The surface covered by the binder in this study lies on a type II toxin-antitoxin system toxin of the RelE/ParE family, from an unclassified Symploca. It includes a helix near the start of the chain, bearing Pro9, Ala13 and Lys17, and a helix near the end, bearing Asp121, Tyr122, Lys124, Val125 and Asp129. Charged and nonpolar side chains lie close together here.

The target sequence, which may be one domain of the toxin: MQFSLKYAPSFQASLDKLSKSQRFKKNLSDKKALQEKVKEILKEIVEDPFFLNSSVSSEPEPLPKKLKLPSSLEFRKIRFKIGKGESGQVRIVYLVNRDEYKVHLLFIFNHEQYEKRPPDDYIKVLIQDTLEEE

The binder is a nanobody, a single antibody domain with three recognition loops, CDR1 to CDR3. Its residues are numbered sequentially along the chain, not by an antibody scheme.

The starting sequence: DVQLVESGGGLVQPGGSLRLSCAASESDFHLYVMAWYRQGPGEQRELVAVISGLGSTDYADSVKGRFTISRDNAKNMVYLLMSNLRPEDTAVYYCNRYGDRPWGQGTQVTVSS

Predicted structure:
Amino acid sequence: MQFSLKYAPSFQASLDKLSKSQRFKKNLSDKKALQEKVKEILKEIVEDPFFLNSSVSSEPEPLPKKLKLPSSLEFRKIRFKIGKGESGQVRIVYLVNRDEYKVHLLFIFNHEQYEKRPPDDYIKVLIQDTLEEE
Amino acid sequence: DVQLVESGGGLVQPGGSLRLSCAASESDFHLYVMAWYRQGPGEQRELVAVISGLGSTDYADSVKGRFTISRDNAKNMVYLLMSNLRPEDTAVYYCNRYGDRPWGQGTQVTVSS
């Protein structure tokens, strides 16, 4: 059964910010590659949000400290690369709800913006939004 | 490109209250996690509170239970209600999108007896 996608406002904002960043704004080839790769990932994620038999790298991601999730929810991170350098290393953080068959896209960034991920207080409020939506 | 204008600061006595406002001009304001920061005399800028586009909040430990962040997406406004103010809350307060540098001049809050 396919999963449904839910786009957090932060995912829309962060994708726009990444696409308009200096790394991608002036490199139209890489900007198109970014857009195409994201579309491919979004098509695949609804079939298998765990990417078990995919070339796309996805792993469980540690929760912010003191945050607990229901056992039906899993916090995950996708890694992919566009072109060269740290600024080409792109990450998507998301939640999978196994019981409701939903994927919540939370945030997309590159290593120029964040070495590992946005700070816990940022991630926490994004996760809390999905819990309150339930 | 984005302009954020803070207001509402002033001089208050310890234990007093103050409401700060932040006006944004950007049409996609509702998509962003917004934050209040402050910088006291001789101190580094510190995060005070955050609010997601959908209204989830988090606070620095030093202000929990005393400060409340809120937003009005229809008016592109963010607010910080400060209660039970202390002298150590004295600072210039800045509003910005989370993770961006402050762009406004900030608004001064002074708590003194």

All structures and binding changes described here come from a computational model, and none is measured. Each candidate adds one mutation to the best design so far and is compared with that design.

## Candidate 1: position 58

With p.Asp58Ile, the modelled complex seems more tightly bound. In the binder's CDR2, Asp58 lies against the target's Lys124 and forms a salt bridge with it. Isoleucine gives up that charge pairing but spreads over the target's Asp121, Lys124 and Val125. Elsewhere, binder Val33 reaches target Val125, while binder Tyr98 loses its hydrogen bond to target Asp121.

An exposed salt bridge often contributes little, because water solvates the separate charges well. Covering Val125 and the hydrocarbon stem of the lysine is plausibly worth more. Ile58 is carried forward.

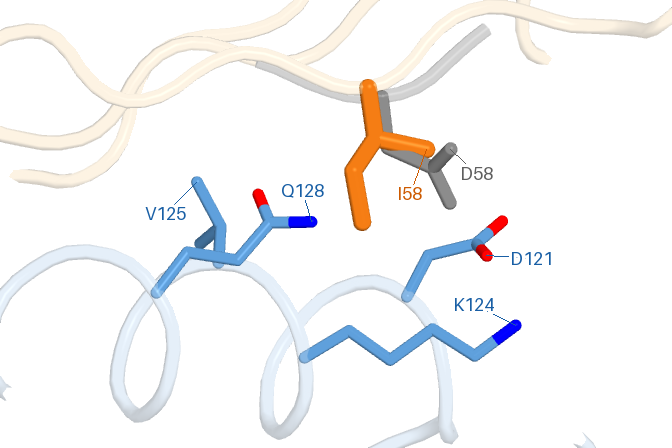
The p.Asp58Ile site beside target Asp121, Lys124, Val125 and Gln128, with the old side chain in gray, the new one in orange and target residues in blue. These views use one predicted model apiece and draw its polar contacts as dashes; a bond that most other predictions lack is treated as absent in the text.

## Candidate 2: position 52

The p.Ser52Asp variant is predicted to associate far less readily than the best design so far. Ser52, in CDR2, rests on the target's Val125 and hydrogen-bonds to its Asp129. The variant yields no reliable bound structure, so its contacts cannot be read. A likely cause is that the mutation brings one carboxylate up to another, beside a nonpolar side chain that cannot stabilize either. Ser52 stays.

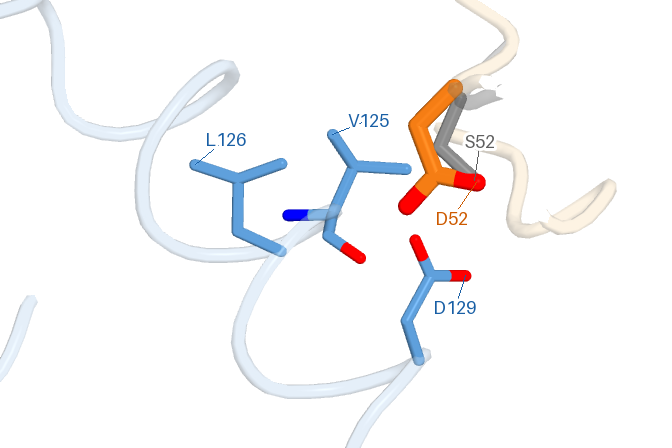
The p.Ser52Asp variant laid onto the earlier design's pose, with target Val125, Leu126 and Asp129.

## Candidate 3: position 56

When the binder is modified by p.Ser56Thr, its computed affinity falls steeply. Ser56, also in CDR2, touches the target's Val125 and Gln128. Its hydroxyl bonds to both the side chain and the backbone of target Asp129, and its own backbone bonds to that residue too.

Threonine keeps the packing and forms side-chain hydrogen bonds to target Asp129 and Glu132, but the bonds involving either backbone disappear. The added methyl group may prevent the close approach that serine allows. The mutation is discarded.

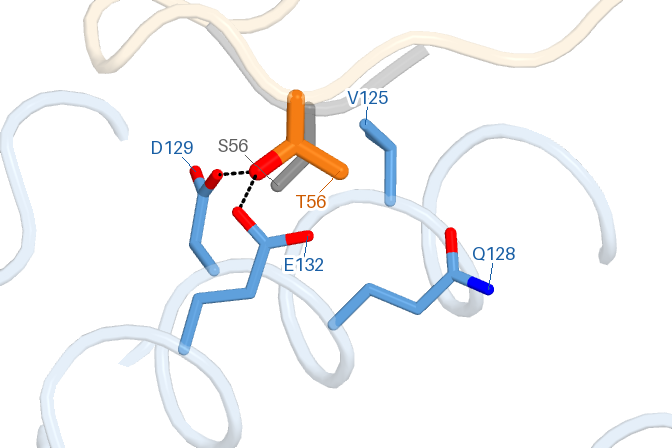
Position 56 in p.Ser56Thr, next to target Val125, Gln128, Asp129 and Glu132.

## Candidate 4: position 56

The predicted outcome of p.Ser56Val is a large loss of binding. Valine is branched like threonine and has no hydroxyl, so it cannot reproduce the serine's side-chain bonds to target Asp129. The model cannot place this variant with confidence, which leaves both lost bonding and crowding as conjectures. The binder keeps Ser56.

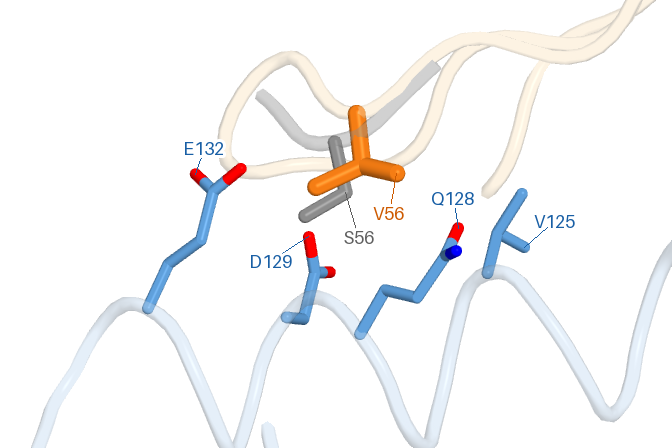
The p.Ser56Val mutation shown with target Val125, Gln128, Asp129 and Glu132.

## Candidate 5: position 52

In the modelled complex, p.Ser52Gly is an essentially affinity-neutral change. Without the serine side chain, the hydrogen bond to target Asp129 goes, and the position only grazes that residue and Val125. However, the backbones of binder Gly53 and Leu54 now bond to Asp129, and Leu54 also contacts target Glu133.

The loop appears to compensate by offering the carboxylate other donors. Together with the aspartate result, this suggests that a small, uncharged residue matters more here than the hydroxyl itself. With no clear gain, Ser52 is retained.

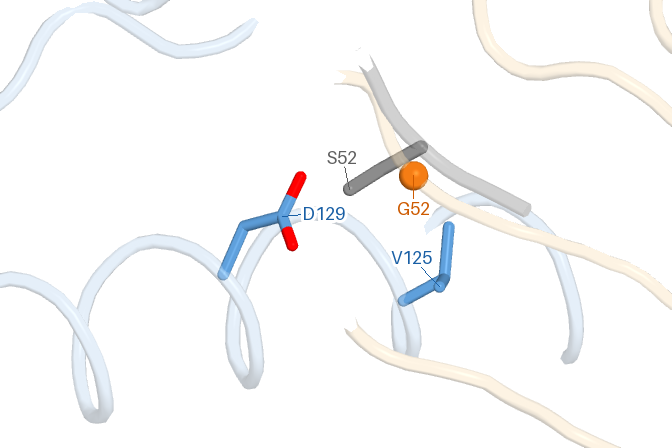
The p.Ser52Gly site opposite target Val125 and Asp129.

## Candidate 6: position 57

For this binder, p.Thr57Pro is expected to hinder binding severely. Threonine and proline alike make only glancing contact from CDR2 with the target's Val125 and Gln128, and the differences appear elsewhere. Binder Ser56 loses its bond to the backbone of target Asp129, Ile58 leaves target Asp121, and Asp100 loses its salt bridge with target Lys17. Binder Leu31 does gain contact with target Ala13.

Proline restricts the backbone and lacks an amide hydrogen, so it may disturb the segment that positions Ser56 and Ile58. Thr57 remains.

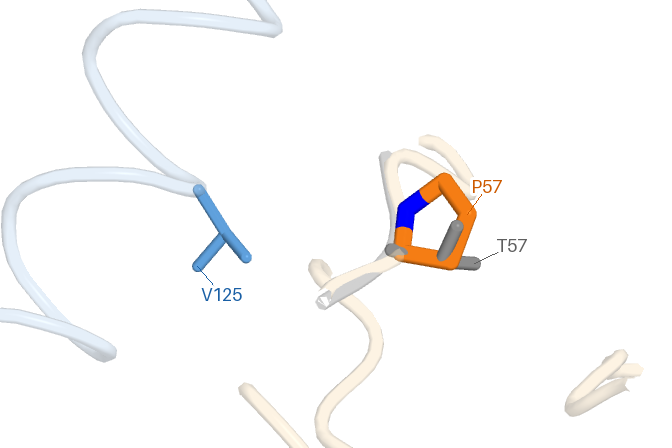
Position 57 in p.Thr57Pro, near target Val125.

## Candidate 7: position 33

With p.Val33Ile, the predicted complex seems much more loosely bound. Val33, in CDR1, sits against the target's Tyr122 and Val125. Isoleucine keeps these contacts and extends to target Leu126, while Leu47 in the binder's framework loses touch with target Asp121.

These changes hardly explain so large a penalty. The space may already be full, so that an extra carbon displaces the binder. Val33 is kept.

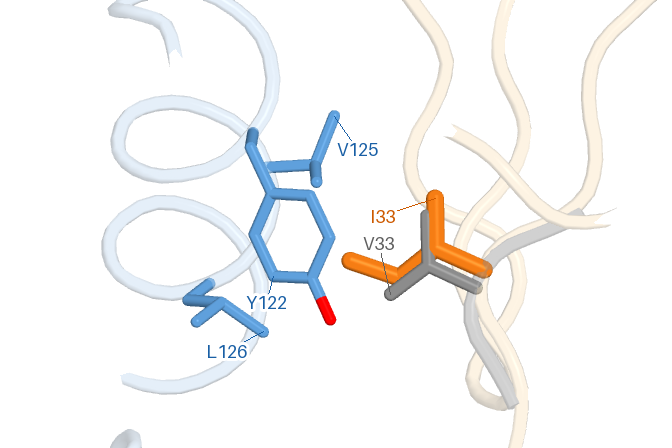
The p.Val33Ile mutation facing target Tyr122, Val125 and Leu126.

## Candidate 8: position 98

The p.Tyr98Asp variant is predicted to associate more readily than the best design so far. In CDR3, Tyr98 lies on the target's Pro119 and Tyr122. Aspartate takes different partners on the target: it forms a salt bridge with Lys17, touches Phe107 and bonds through its backbone to Tyr114.

Meanwhile, binder Leu31 gains contact with target Ala13, Val33 with target Leu126, and Ala35 with target Tyr122, although binder Ser56 loses its bond to the backbone of target Asp129. Changes this widespread suggest that removing the bulky ring lets the binder settle differently, with CDR1 more closely seated. Asp98 joins Ile58 in the best design so far.

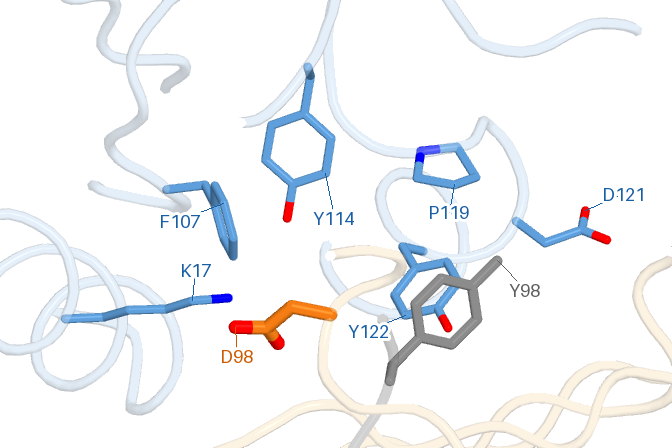
The p.Tyr98Asp site among target Lys17, Phe107, Tyr114, Pro119, Asp121 and Tyr122.

## Candidate 9: position 31

When p.Leu31Thr is introduced, the binder's modelled affinity falls. Leu31, in CDR1, spans the target's Pro9 and Ala13, whereas threonine reaches only Pro9. A shorter, more polar side chain probably covers this nonpolar face of the helix less well. Leu31 stays.

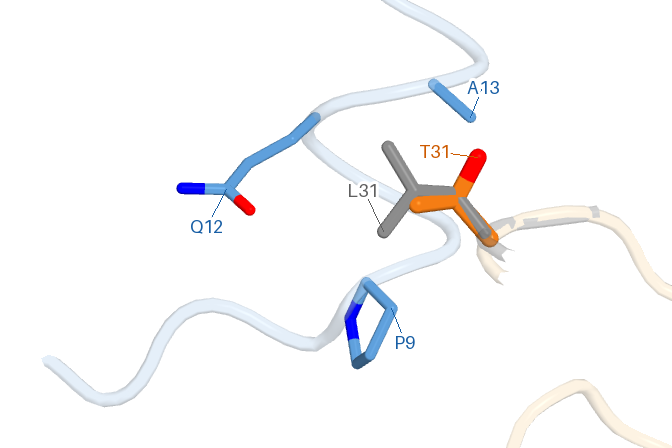
Position 31 in p.Leu31Thr, with target Pro9, Gln12 and Ala13.

## Candidate 10: position 100

The computed outcome of p.Asp100His is a loss of binding. Asp100, in CDR3, forms a salt bridge with the target's Lys17, hydrogen-bonds to its Gln113, and lies against Gln113 and Tyr114. Histidine still touches Tyr114, but it leaves Gln113 and meets Lys17 with only a hydrogen bond and packing. Binder Leu31 also withdraws from target Ala13, and binder Tyr37 and Asn96 lose their contacts with target Tyr122.

Unlike the salt bridge at position 58, this one belongs to a network that a larger, mostly neutral ring seems unable to maintain. Asp100 is retained.

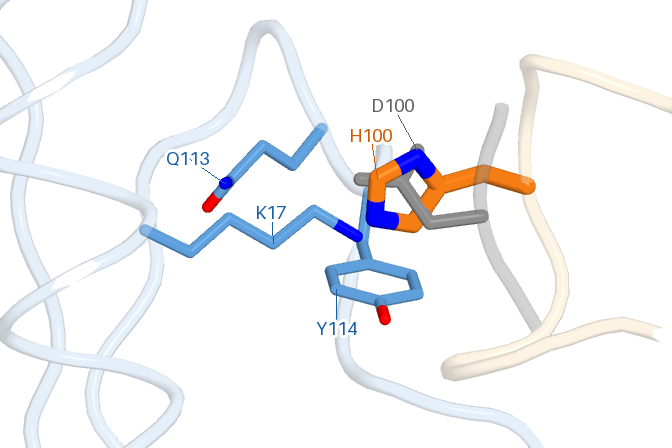
The p.Asp100His mutation beside target Lys17, Gln113 and Tyr114.

## Candidate 11: position 56

Tried again, now with Asp98 present, p.Ser56Val is a strongly affinity-reducing change in the model. In the best design so far, Ser56 hydrogen-bonds to the target's Asp129 and Glu132. Valine replaces those bonds with packing against target Val125 and Gln128. Binder Leu54 also parts from target Pro9, and Ile58 from target Gln128. Nonpolar contact appears to be poor compensation for depriving the carboxylates of a donor, and the mutation is dropped.

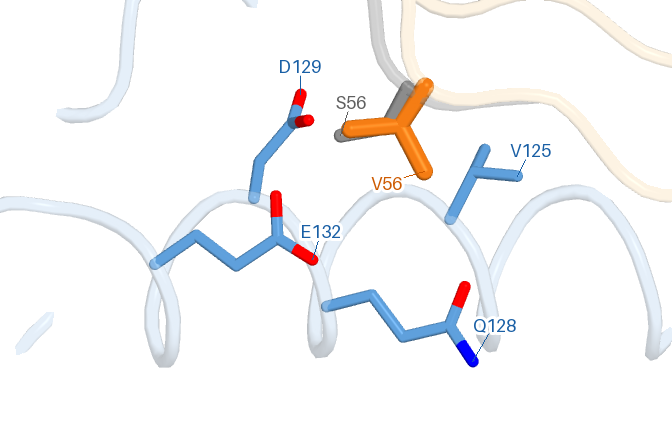
The p.Ser56Val site in the Asp98 background, with target Val125, Gln128, Asp129 and Glu132.

## Candidate 12: position 56

The mutation p.Ser56Leu is predicted to hinder binding greatly. Like valine, leucine rests on the target's Val125 and Gln128 in place of the serine's bonds to Asp129 and Glu132, and the same contacts of binder Leu54 and Ile58 are lost. Moving the branch farther from the backbone therefore offers no rescue. Since threonine also fares badly, the site seems to need both a hydroxyl and very little bulk. Ser56 stays.

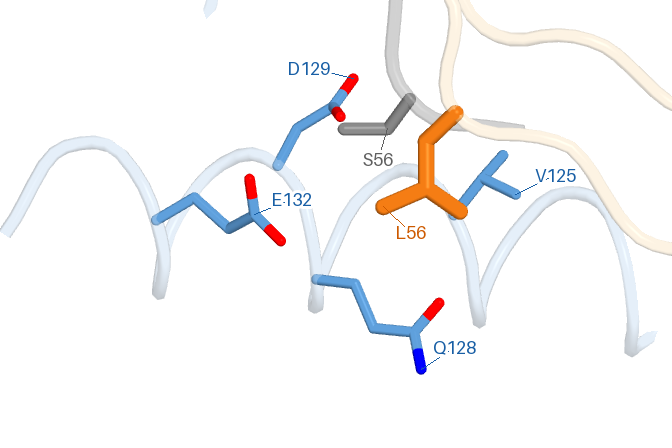
Position 56 in p.Ser56Leu, alongside target Val125, Gln128, Asp129 and Glu132.

## Candidate 13: position 31

With p.Leu31Ile, the modelled complex seems more loosely bound. Isoleucine touches the target's Pro9 and Ala13 just as leucine does, so the contacts do not account for the difference. Both isoleucine and threonine branch next to the backbone, which may suit this CDR1 position less well than leucine's shape. Leu31 is kept.

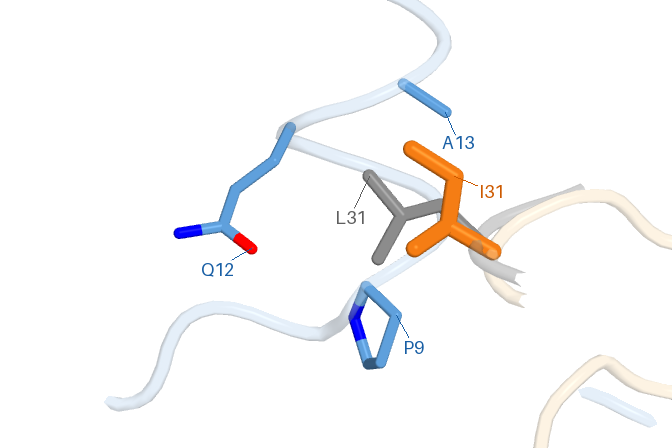
The p.Leu31Ile mutation against target Pro9, Gln12 and Ala13.

## Candidate 14: position 32

The p.Tyr32His variant is expected to associate more readily than the best design so far. Either ring, projecting from CDR1, lies on the target's Ala13. With histidine, the neighboring binder Leu31 gains a backbone-to-backbone hydrogen bond with target Ser10, while binder Asp98 loses its salt bridge with target Lys17.

The smaller ring may let CDR1 draw nearer to the helix, and the Asp98 salt bridge appears dispensable. His32 is carried forward with Ile58 and Asp98.

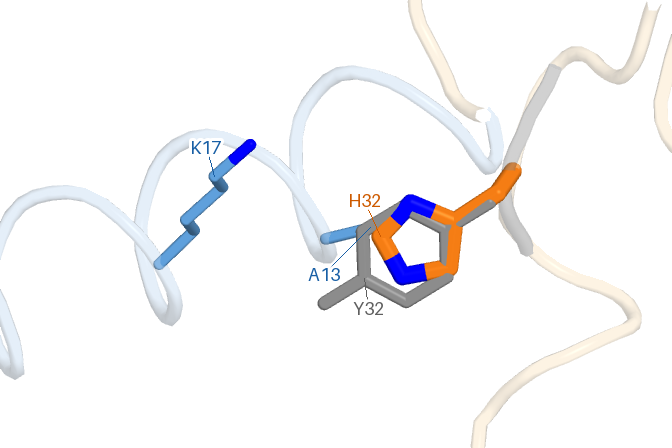
The p.Tyr32His site near target Ala13 and Lys17.

## Candidate 15: position 99

When the binder is altered by p.Gly99Pro, its predicted affinity falls. The backbone of Gly99, in CDR3, hydrogen-bonds to the target's Tyr122. Proline lacks this bond and leans on target Tyr114 and Pro119 instead. Binder Tyr37 and Asn96 also lose their contacts with Tyr122, and binder Asp98 leaves target Phe107. The rigid ring probably disrupts the loop shape that gathers these residues around the target's tyrosine. Gly99 remains.

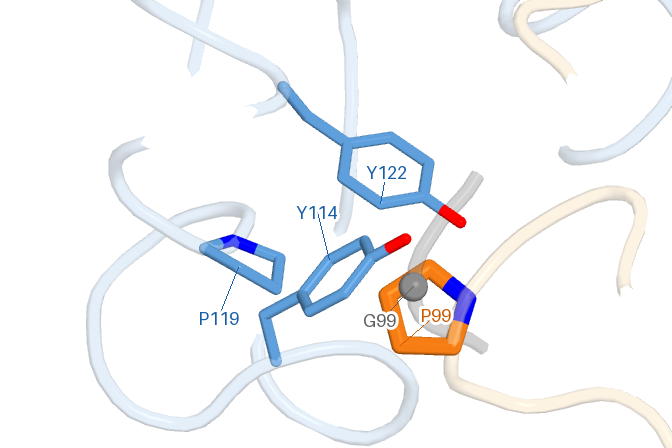
Position 99 in p.Gly99Pro, with target Tyr114, Pro119 and Tyr122.

## Candidate 16: position 98

The modelled outcome of p.Asp98Tyr, which restores the starting residue, is a loss of binding. Tyrosine returns to the target's Pro119 and Tyr122, abandoning the aspartate's contact with target Phe107 and its backbone bond to target Tyr114. Binder Ser56 regains its bond to the backbone of target Asp129, but binder Leu31 loses its bond to target Ser10, and both Leu31 and His32 lift off target Ala13.

Aspartate is thus preferred even without its salt bridge, which supports the inference that it helps through the overall seating of the binder. Asp98 stays.

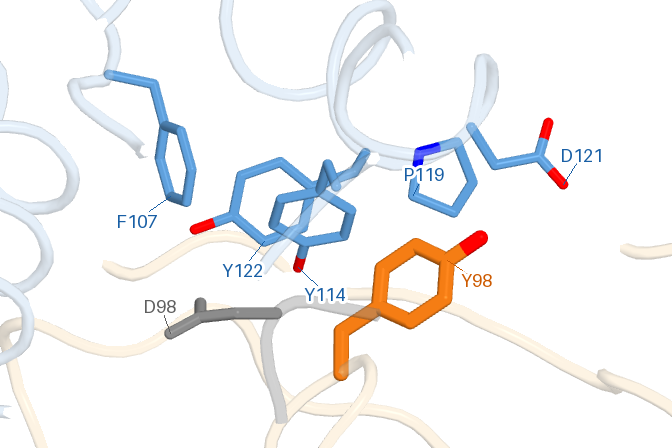
The p.Asp98Tyr mutation among target Phe107, Tyr114, Pro119, Asp121 and Tyr122.

## The resulting design

The best design overall is candidate 14, p.Tyr32His/p.Asp58Ile/p.Tyr98Asp. It is predicted to bind far better than the starting nanobody, and its interface is modelled with confidence.

Its sequence: DVQLVESGGGLVQPGGSLRLSCAASESDFHLHVMAWYRQGPGEQRELVAVISGLGSTIYADSVKGRFTISRDNAKNMVYLLMSNLRPEDTAVYYCNRDGDRPWGQGTQVTVSS

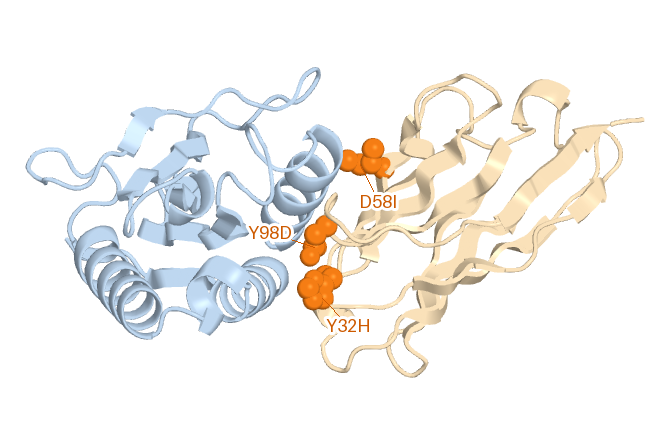
The whole final complex, with the target in pale blue, the binder in pale orange and the side chains that differ from the start as orange spheres.

## What the target wants from a binder

Along the target's later helix, the predictions favor nonpolar cover around Tyr122 and Val125, with binder Val33 at the center and Ile58 extending over Lys124. The acidic end of that helix, at Asp129 and Glu132, is best met by small residues: serine at binder position 56, and serine or glycine at 52.

On the earlier helix, they favor binder Leu31 across target Pro9 and Ala13, with the compact His32 beside it. In CDR3, they favor Asp98 over a bulky tyrosine, Gly99 bonding to target Tyr122, and Asp100 pairing with target Lys17. Like charges remain close between binder Asp28 and target Asp16, and between binder Arg97 and target Lys17, but neither pairing is tested.

The predictions argue against a negative charge at binder position 52, larger residues at 33 or 56, branching next to the backbone at 31, histidine at 100, and proline at 57 or 99. On this surface, an added contact seems to help only when the neighboring loops can still sit closely against the target.